# Single-residue changes in a minibinder against Peptoniphilus Prp

The target is the ribosomal processing cysteine protease Prp from Peptoniphilus.

Target sequence: MTRIDLYKKGDYYYGFKSCGHAEGDFDTLVCSSISTLTQTLYFTLIEKLGISESDISDTQGDGLLKIEILKSEIFKRNDIQTCFEFMIKGIELIDEAYPGYLTLKKVEVQND

Starting binder sequence: MNMAEIQLKGFKLALALVEIMVEELEEAARKAGSGEEEREVRESKDVLAAMAELLAENLEELKRNHGELLDEDETNEVIDRLYEGARRLKN

Modelled complex:
Amino acid sequence: MTRIDLYKKGDYYYGFKSCGHAEGDFDTLVCSSISTLTQTLYFTLIEKLGISESDISDTQGDGLLKIEILKSEIFKRNDIQTCFEFMIKGIELIDEAYPGYLTLKKVEVQND
Amino acid sequence: MNMAEIQLKGFKLALALVEIMVEELEEAARKAGSGEEEREVRESKDVLAAMAELLAENLEELKRNHGELLDEDETNEVIDRLYEGARRLKN
Repeated sequence: MTRIDLYKKGDYYYGFKSCGHAEGDFDTLVCSSISTLTQTLYFTLIEKLGISESDISDTQGDGLLKIEILKSEIFKRNDIQTCFEFMIKGIELIDEAYPGYLTLKKVEVQND
Repeated sequence: MNMAEIQLKGFKLALALVEIMVEELEEAARKAGSGEEEREVRESKDVLAAMAELLAENLEELKRNHGELLDEDETNEVIDRLYEGARRLKN
């Protein structure tokens, strides 16, 4: 099962955490689709939108990917929000097509 | 299922998702109530087009190396589910 937490401050997404392990064929398909969407988000930020790698915190591990944009003047940009909205829309469509293989949670960050 | 086949399906699905959203933004731009609103919508469309370029490049590379592993009928069925779901979420 894949678990995705979306980090928000107010109306602005600024990061996410994806973790989990694939079990079986459909769980593997869902996992690969999520990995594609999250990697596409990351590389679009750097290669197409000009975000410096030093402005993004990323943590990768066994079944874990976490990224956070460190500056509010960056993640409040409309083009950045479009990237998150695309990733979220894609995850929602996968969840609707394959119910029970992922969880998606929006996390309002109040103190950090 | 082979990991390369899974990656091919994942990229193909992601590209289909981007295309759905670009079409939605084109319609929104046509319905924009102001020039400023239209400009903002078209900027969002341009971002998704950039994402589509990256997806298309990766998909083509995977197809060159592993394209014979793709079951097109199975993949198209999944894509059809995504299009149907997108229409429900949009409405």

All structures and outcomes here are computed predictions for the binding interface, not measurements.

## R88->K

In silico, R88->K should not appreciably alter affinity for the target. In the starting design, R88 on binder helix 3 forms a salt bridge with target E96. Lysine keeps the positive charge, but this candidate is modelled too uncertainly to tell whether the bridge survives. The starting design remains the parent, the best design so far.

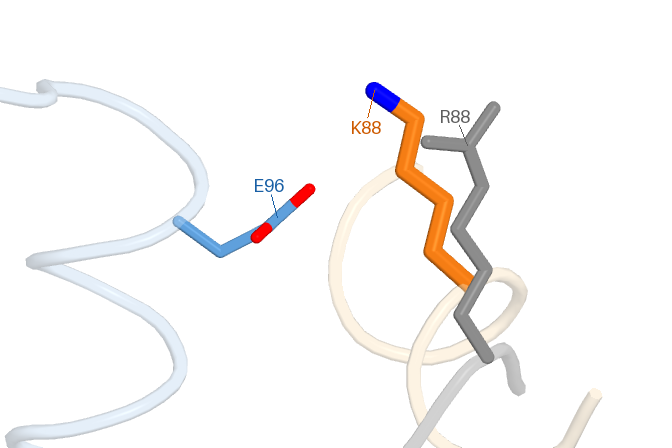
R88->K beside target E96, with the old side chain in gray, the new one in orange and the target in blue. The close-ups each come from a single predicted structure, whose polar contacts are dashed; some don't hold up in repeat predictions, and the text doesn't count them.

## E38->R

Predicted affinity increases over the parent following E38->R. Neither side chain at this helix 2 position makes a steady contact with the target. Elsewhere, binder R81 gains a hydrogen bond to the backbone of target A97, and binder S44 loses its packing against target T82. The charge reversal may act indirectly, but the contacts do not clearly explain the gain. This candidate becomes the parent.

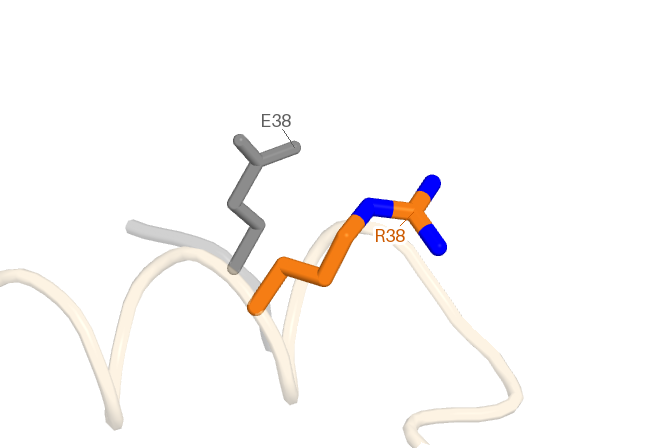
E38->R, with no target residue close enough to be drawn.

## R81->F

For R81->F, the computed direction of binding is upward. R81, on binder helix 3, lies against target A97 and Y98 and hydrogen-bonds to the A97 backbone. Phenylalanine keeps only the packing with A97, and binder I6, L17 and V78 lose contact with target S32, G90 and L29, respectively. A nonpolar ring may cost less to bury here than a charged group, although the contacts alone do not account for the improvement. The change is carried forward.

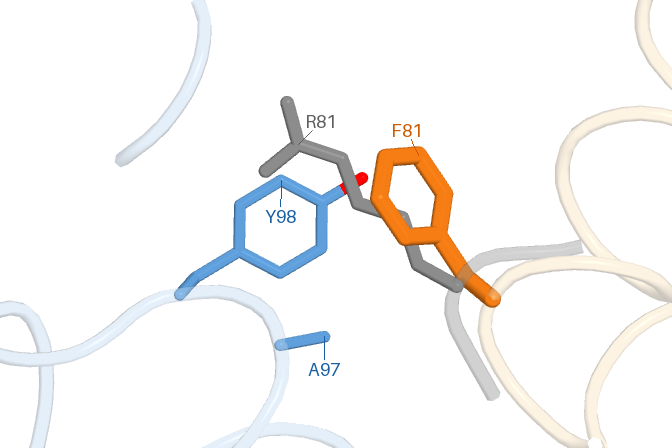
R81->F with target A97 and Y98.

## S44->L

The change S44->L brings a large decline in predicted binding. In the parent, S44 on helix 2 hydrogen-bonds to target N78 and T82 and sits against T82. The leucine candidate cannot be placed reliably on the target, so its contacts are unknown. Leucine has no hydroxyl to make those bonds, and its bulk probably crowds a point where the helices approach closely. The parent is retained.

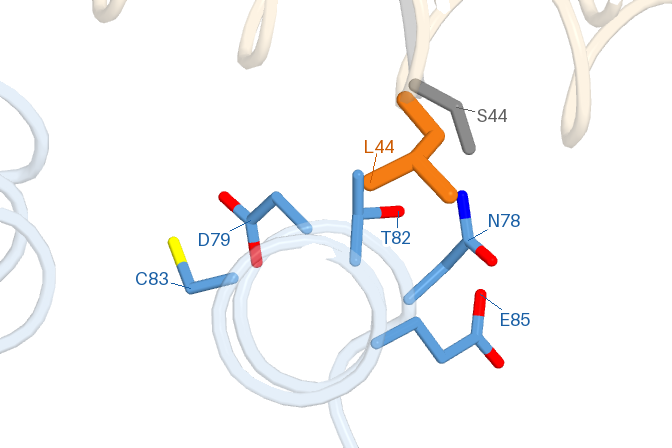
S44->L laid onto the parent's pose, with target N78, D79, T82, C83 and E85.

## S44->E

S44->E, when placed in the parent, shifts modelled binding sharply for the worse. No dependable bound arrangement emerges for this candidate. Glutamate is polar, but it is longer than serine and, when charged, cannot donate a side-chain hydrogen bond. It probably cannot reproduce serine's fit with target N78 and T82, and the change is dropped.

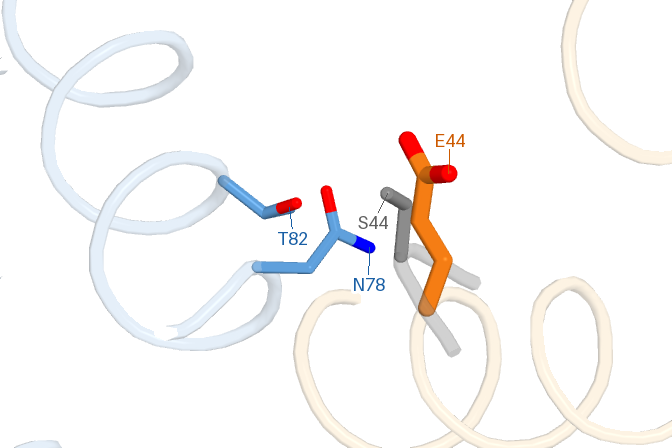
S44->E with target N78 and T82.

## L17->W

With L17->W, the binder is expected to bind about as tightly as the parent. L17, on binder helix 1, rests against target F86 and K89. Tryptophan keeps these partners, reaches target L37, G90 and L93, and hydrogen-bonds to the F86 backbone. Binder L13 also gains contact with target Y98.

However, binder E24 loses its salt bridge with target K89, binder K9 and V18 lose contact with target L29 and F86, respectively, and binder E43 comes close to the like charge of target D79. The gains and costs plausibly cancel, and the parent stays as it is.

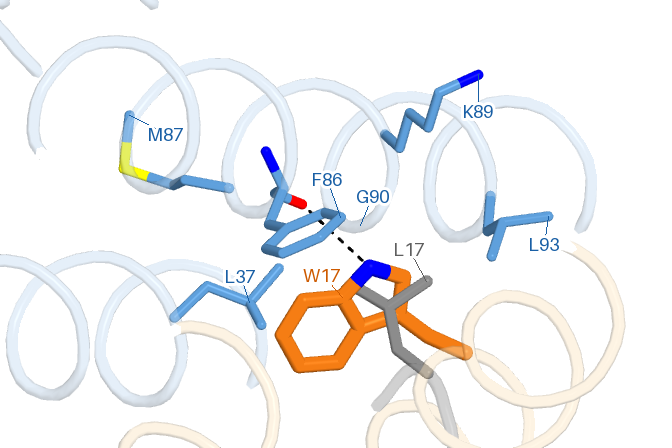
L17->W among target L37, F86, M87, K89, G90 and L93.

## L17->Y

In silico, L17->Y should greatly lower affinity. Tyrosine retains leucine's contacts with target F86 and K89 and adds target L93, while binder L55 gains contact with F86. Further along helix 1, however, binder M21 separates from target F86 and K89, and binder E24 loses its salt bridge. The ring appears to disturb its neighbors without the backbone hydrogen bond that may compensate in the tryptophan candidate. The change is not kept.

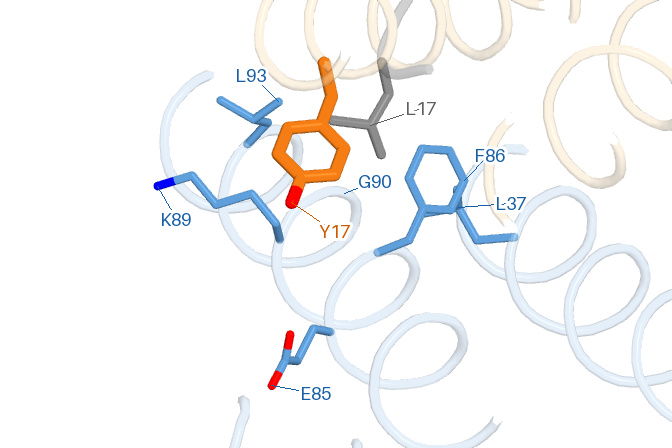
L17->Y among target L37, E85, F86, K89, G90 and L93.

## S44->T

Relative to the parent, predicted affinity decreases steeply following S44->T. The modelled complex is too uncertain to assign contacts. Threonine retains a hydroxyl, so the result suggests that its extra methyl group interferes with the geometry that lets serine bond to target N78 and T82. Serine stays.

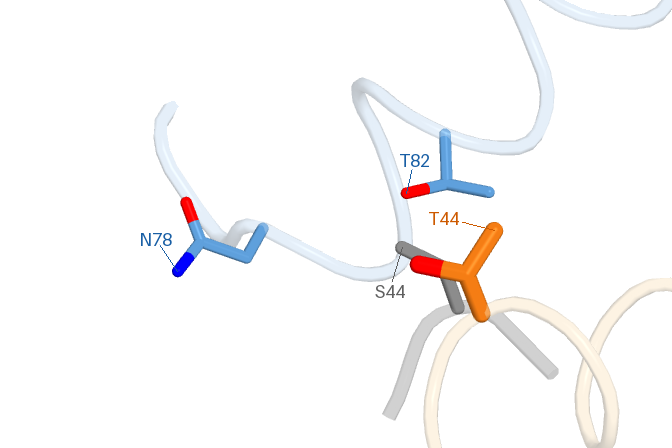
S44->T with target N78 and T82.

## L17->F

For L17->F, computed binding moves strongly downward. The candidate has no reliable placement on the target, so the fate of leucine's contacts with target F86 and K89 is unknown. As with tyrosine, a rigid ring that lacks tryptophan's NH donor may demand room while giving little in return. The parent is unchanged.

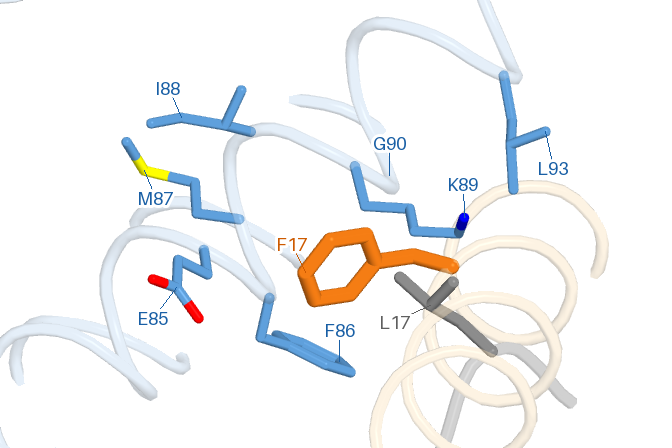
L17->F laid onto the parent's pose, with target residues including F86, K89, G90 and L93.

## L17->A

The change L17->A brings a large improvement in predicted binding. Alanine still touches target F86 and K89 despite its size. Nearby, binder I20 now meets target K89 and L93, and binder M21 reaches target E85. The salt bridge from binder E53 to target K48 is lost, as are the contacts of binder F81 and L82 with target A97 and L93, respectively.

A small, helix-favoring side chain probably lets helix 1 settle against the target so that neighboring residues contribute more. Size alone does not order the results at this position, since tryptophan is tolerated, perhaps through its own added interactions. This candidate becomes the parent.

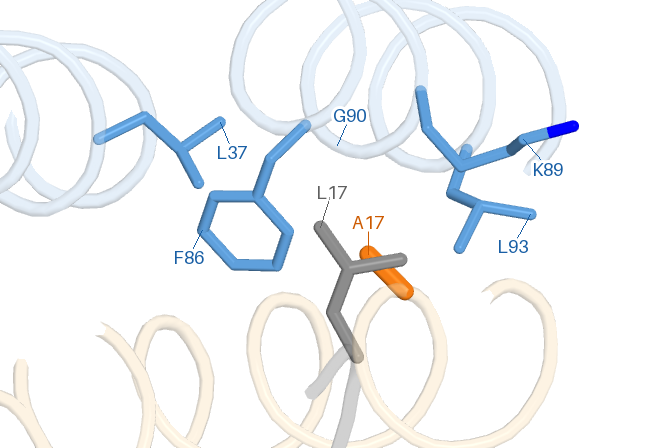
L17->A with target L37, F86, K89, G90 and L93.

## I20->D

I20->D, when placed in the new parent, leaves modelled binding about where it was. I20 on binder helix 1 contacts target K89 and L93, whereas aspartate touches only K89. A negative charge near that lysine may offset the lost hydrophobic contact, though no salt bridge is seen. Isoleucine is retained.

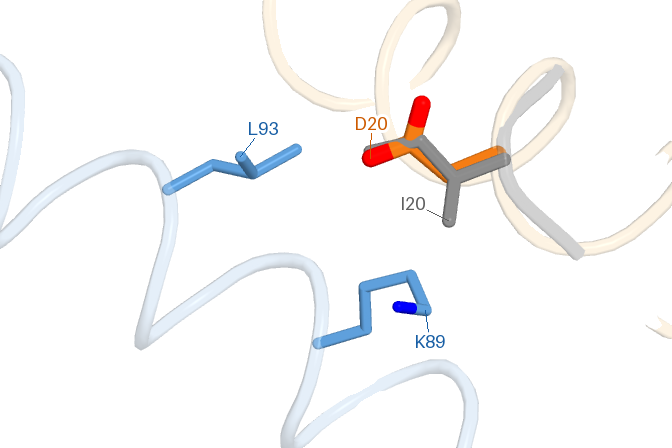
I20->D with target K89 and L93.

## S44->T in the parent carrying A17

With S44->T, this parent is expected to bind far less tightly. Threonine still lies against target T82 but makes neither of serine's hydrogen bonds to target N78 and T82. Binder E40 also loses its packing and backbone hydrogen bond with N78, and binder M21 loses contact with target E85. These losses support the inference that a branched side chain disrupts the close polar fit even when a hydroxyl is available. The change is again dropped.

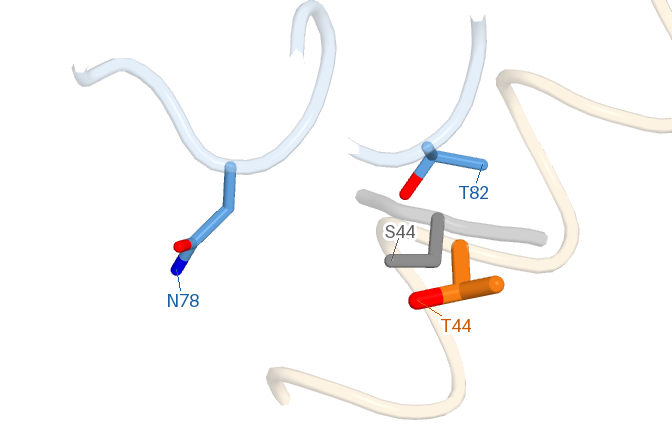
S44->T in the parent carrying A17, with target N78 and T82.

## E40->R

In silico, E40->R should leave affinity essentially unaltered. At this helix 2 position, both glutamate and arginine rest against target N78 and share a backbone hydrogen bond with it. A bond made through the backbone need not depend on side-chain charge, which probably explains the tolerance. The parent keeps E40.

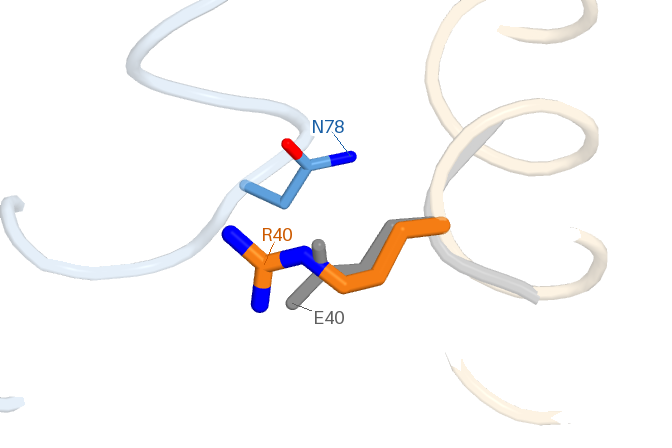
E40->R beside target N78.

## A50->Y

Predicted affinity is maintained near the parent's level following A50->Y. A50 on binder helix 2 touches target K48, and tyrosine extends that contact to target T44. Meanwhile, binder L55 loses contact with target T40, so the larger side chain may simply trade packing in one place for packing in another. The change is not carried forward.

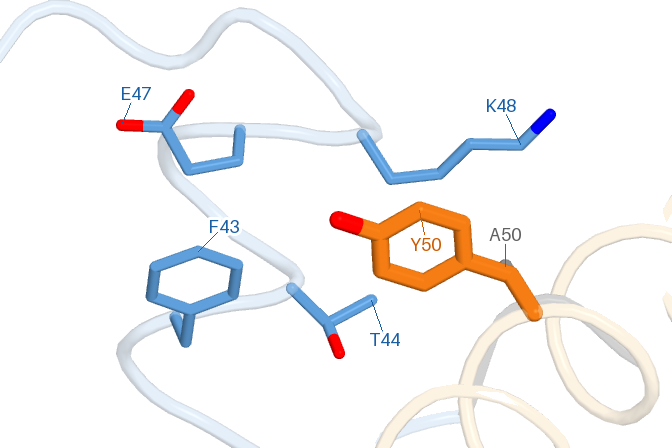
A50->Y with target F43, T44, E47 and K48.

## L13->F

For L13->F, computed binding shows no clear movement. L13 on binder helix 1 lies against target L93 and I94. Phenylalanine covers more of this largely nonpolar patch, adding target A97 and Y98, but binder M3 loses contact with target T28. The patch seems to accept either hydrophobic side chain, and the parent keeps leucine.

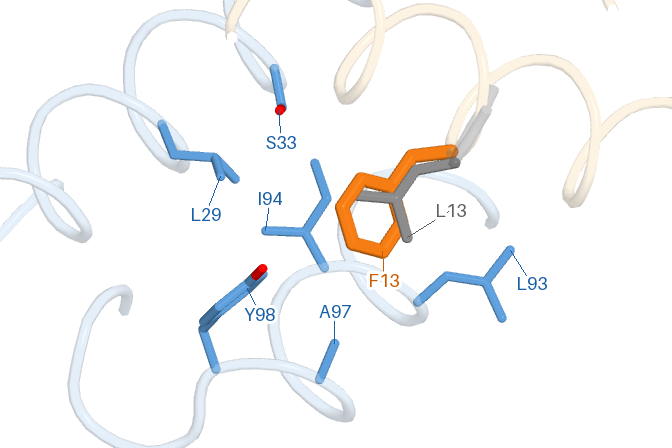
L13->F among target L29, S33, L93, I94, A97 and Y98.

## V18->L

The change V18->L makes little difference to predicted binding. V18 on binder helix 1 sits against target F86, whereas leucine, although larger, only grazes it. Other binder residues also cover F86 in the parent, which may make this particular contact less critical. Valine stays.

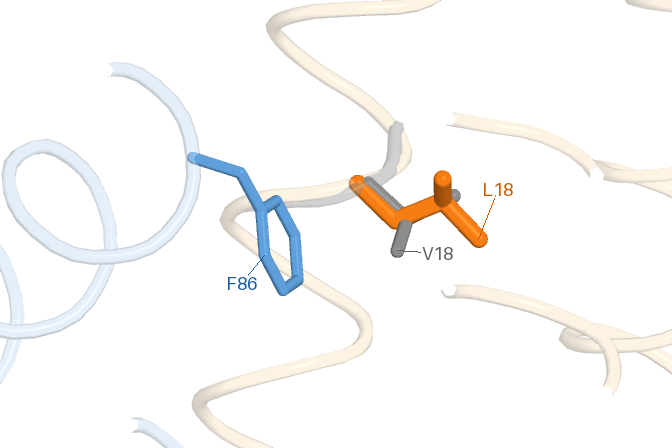
V18->L beside target F86.

## L54->T

L54->T, when placed in the parent, leaves expected binding roughly as it was. L54 on binder helix 2 contacts target T40 and F43. The smaller, more polar threonine keeps only F43, and binder M3 loses contact with target T28. The lost contacts appear to contribute little, and the parent is retained.

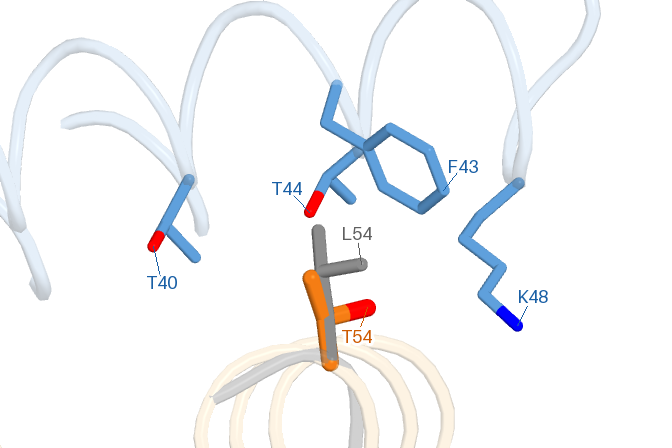
L54->T with target T40, F43, T44 and K48.

## L17->A/E38->R/R81->F

The best design overall carries L17->A/E38->R/R81->F. It is predicted to bind far better than the starting design, and its interface is modelled with confidence.

Final binder sequence: MNMAEIQLKGFKLALAAVEIMVEELEEAARKAGSGEERREVRESKDVLAAMAELLAENLEELKRNHGELLDEDETNEVIDFLYEGARRLKN

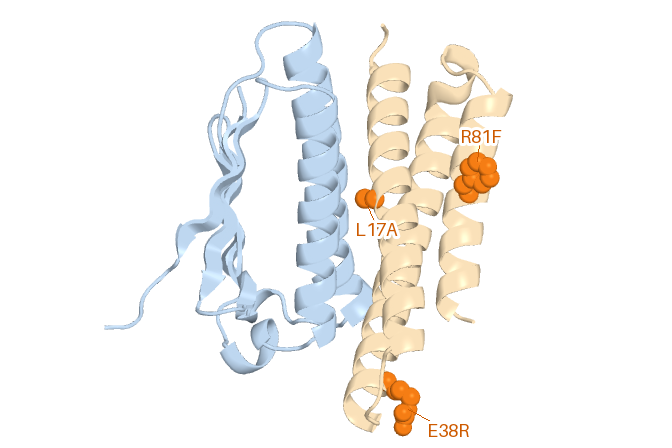
The whole final complex, with the target in pale blue, the binder in pale orange and the side chains of L17->A/E38->R/R81->F as orange spheres.

The predictions favor a binder whose first two helices surround target F86 with nonpolar side chains, here A17, V18, M21, L48, M51 and L55. Binder M51 also reaches target T40, T44 and C83, binder V47 meets target L49, D79 and T82, and binder L13 covers target L93 and I94. Target K89 receives both packing from helix 1 and a salt bridge from binder E24. Several of these binder positions are never varied, so their roles rest on the modelled contacts alone.

The clearest predicted preferences are alanine at binder position 17, facing target F86 and K89, and serine at position 44, hydrogen-bonded to target N78 and T82. Binder R38 and F81 are also favored, although neither makes a steady target contact in the final complex. Binder positions 13, 18, 20, 40, 50, 54 and 88 each tolerate the one alternative tried, without clear benefit. The predictions argue against leucine, glutamate or even threonine at position 44, and against phenylalanine or tyrosine at position 17, where tryptophan merely breaks even. Added bulk brings no predicted advantage where its new contacts come at the expense of existing ones.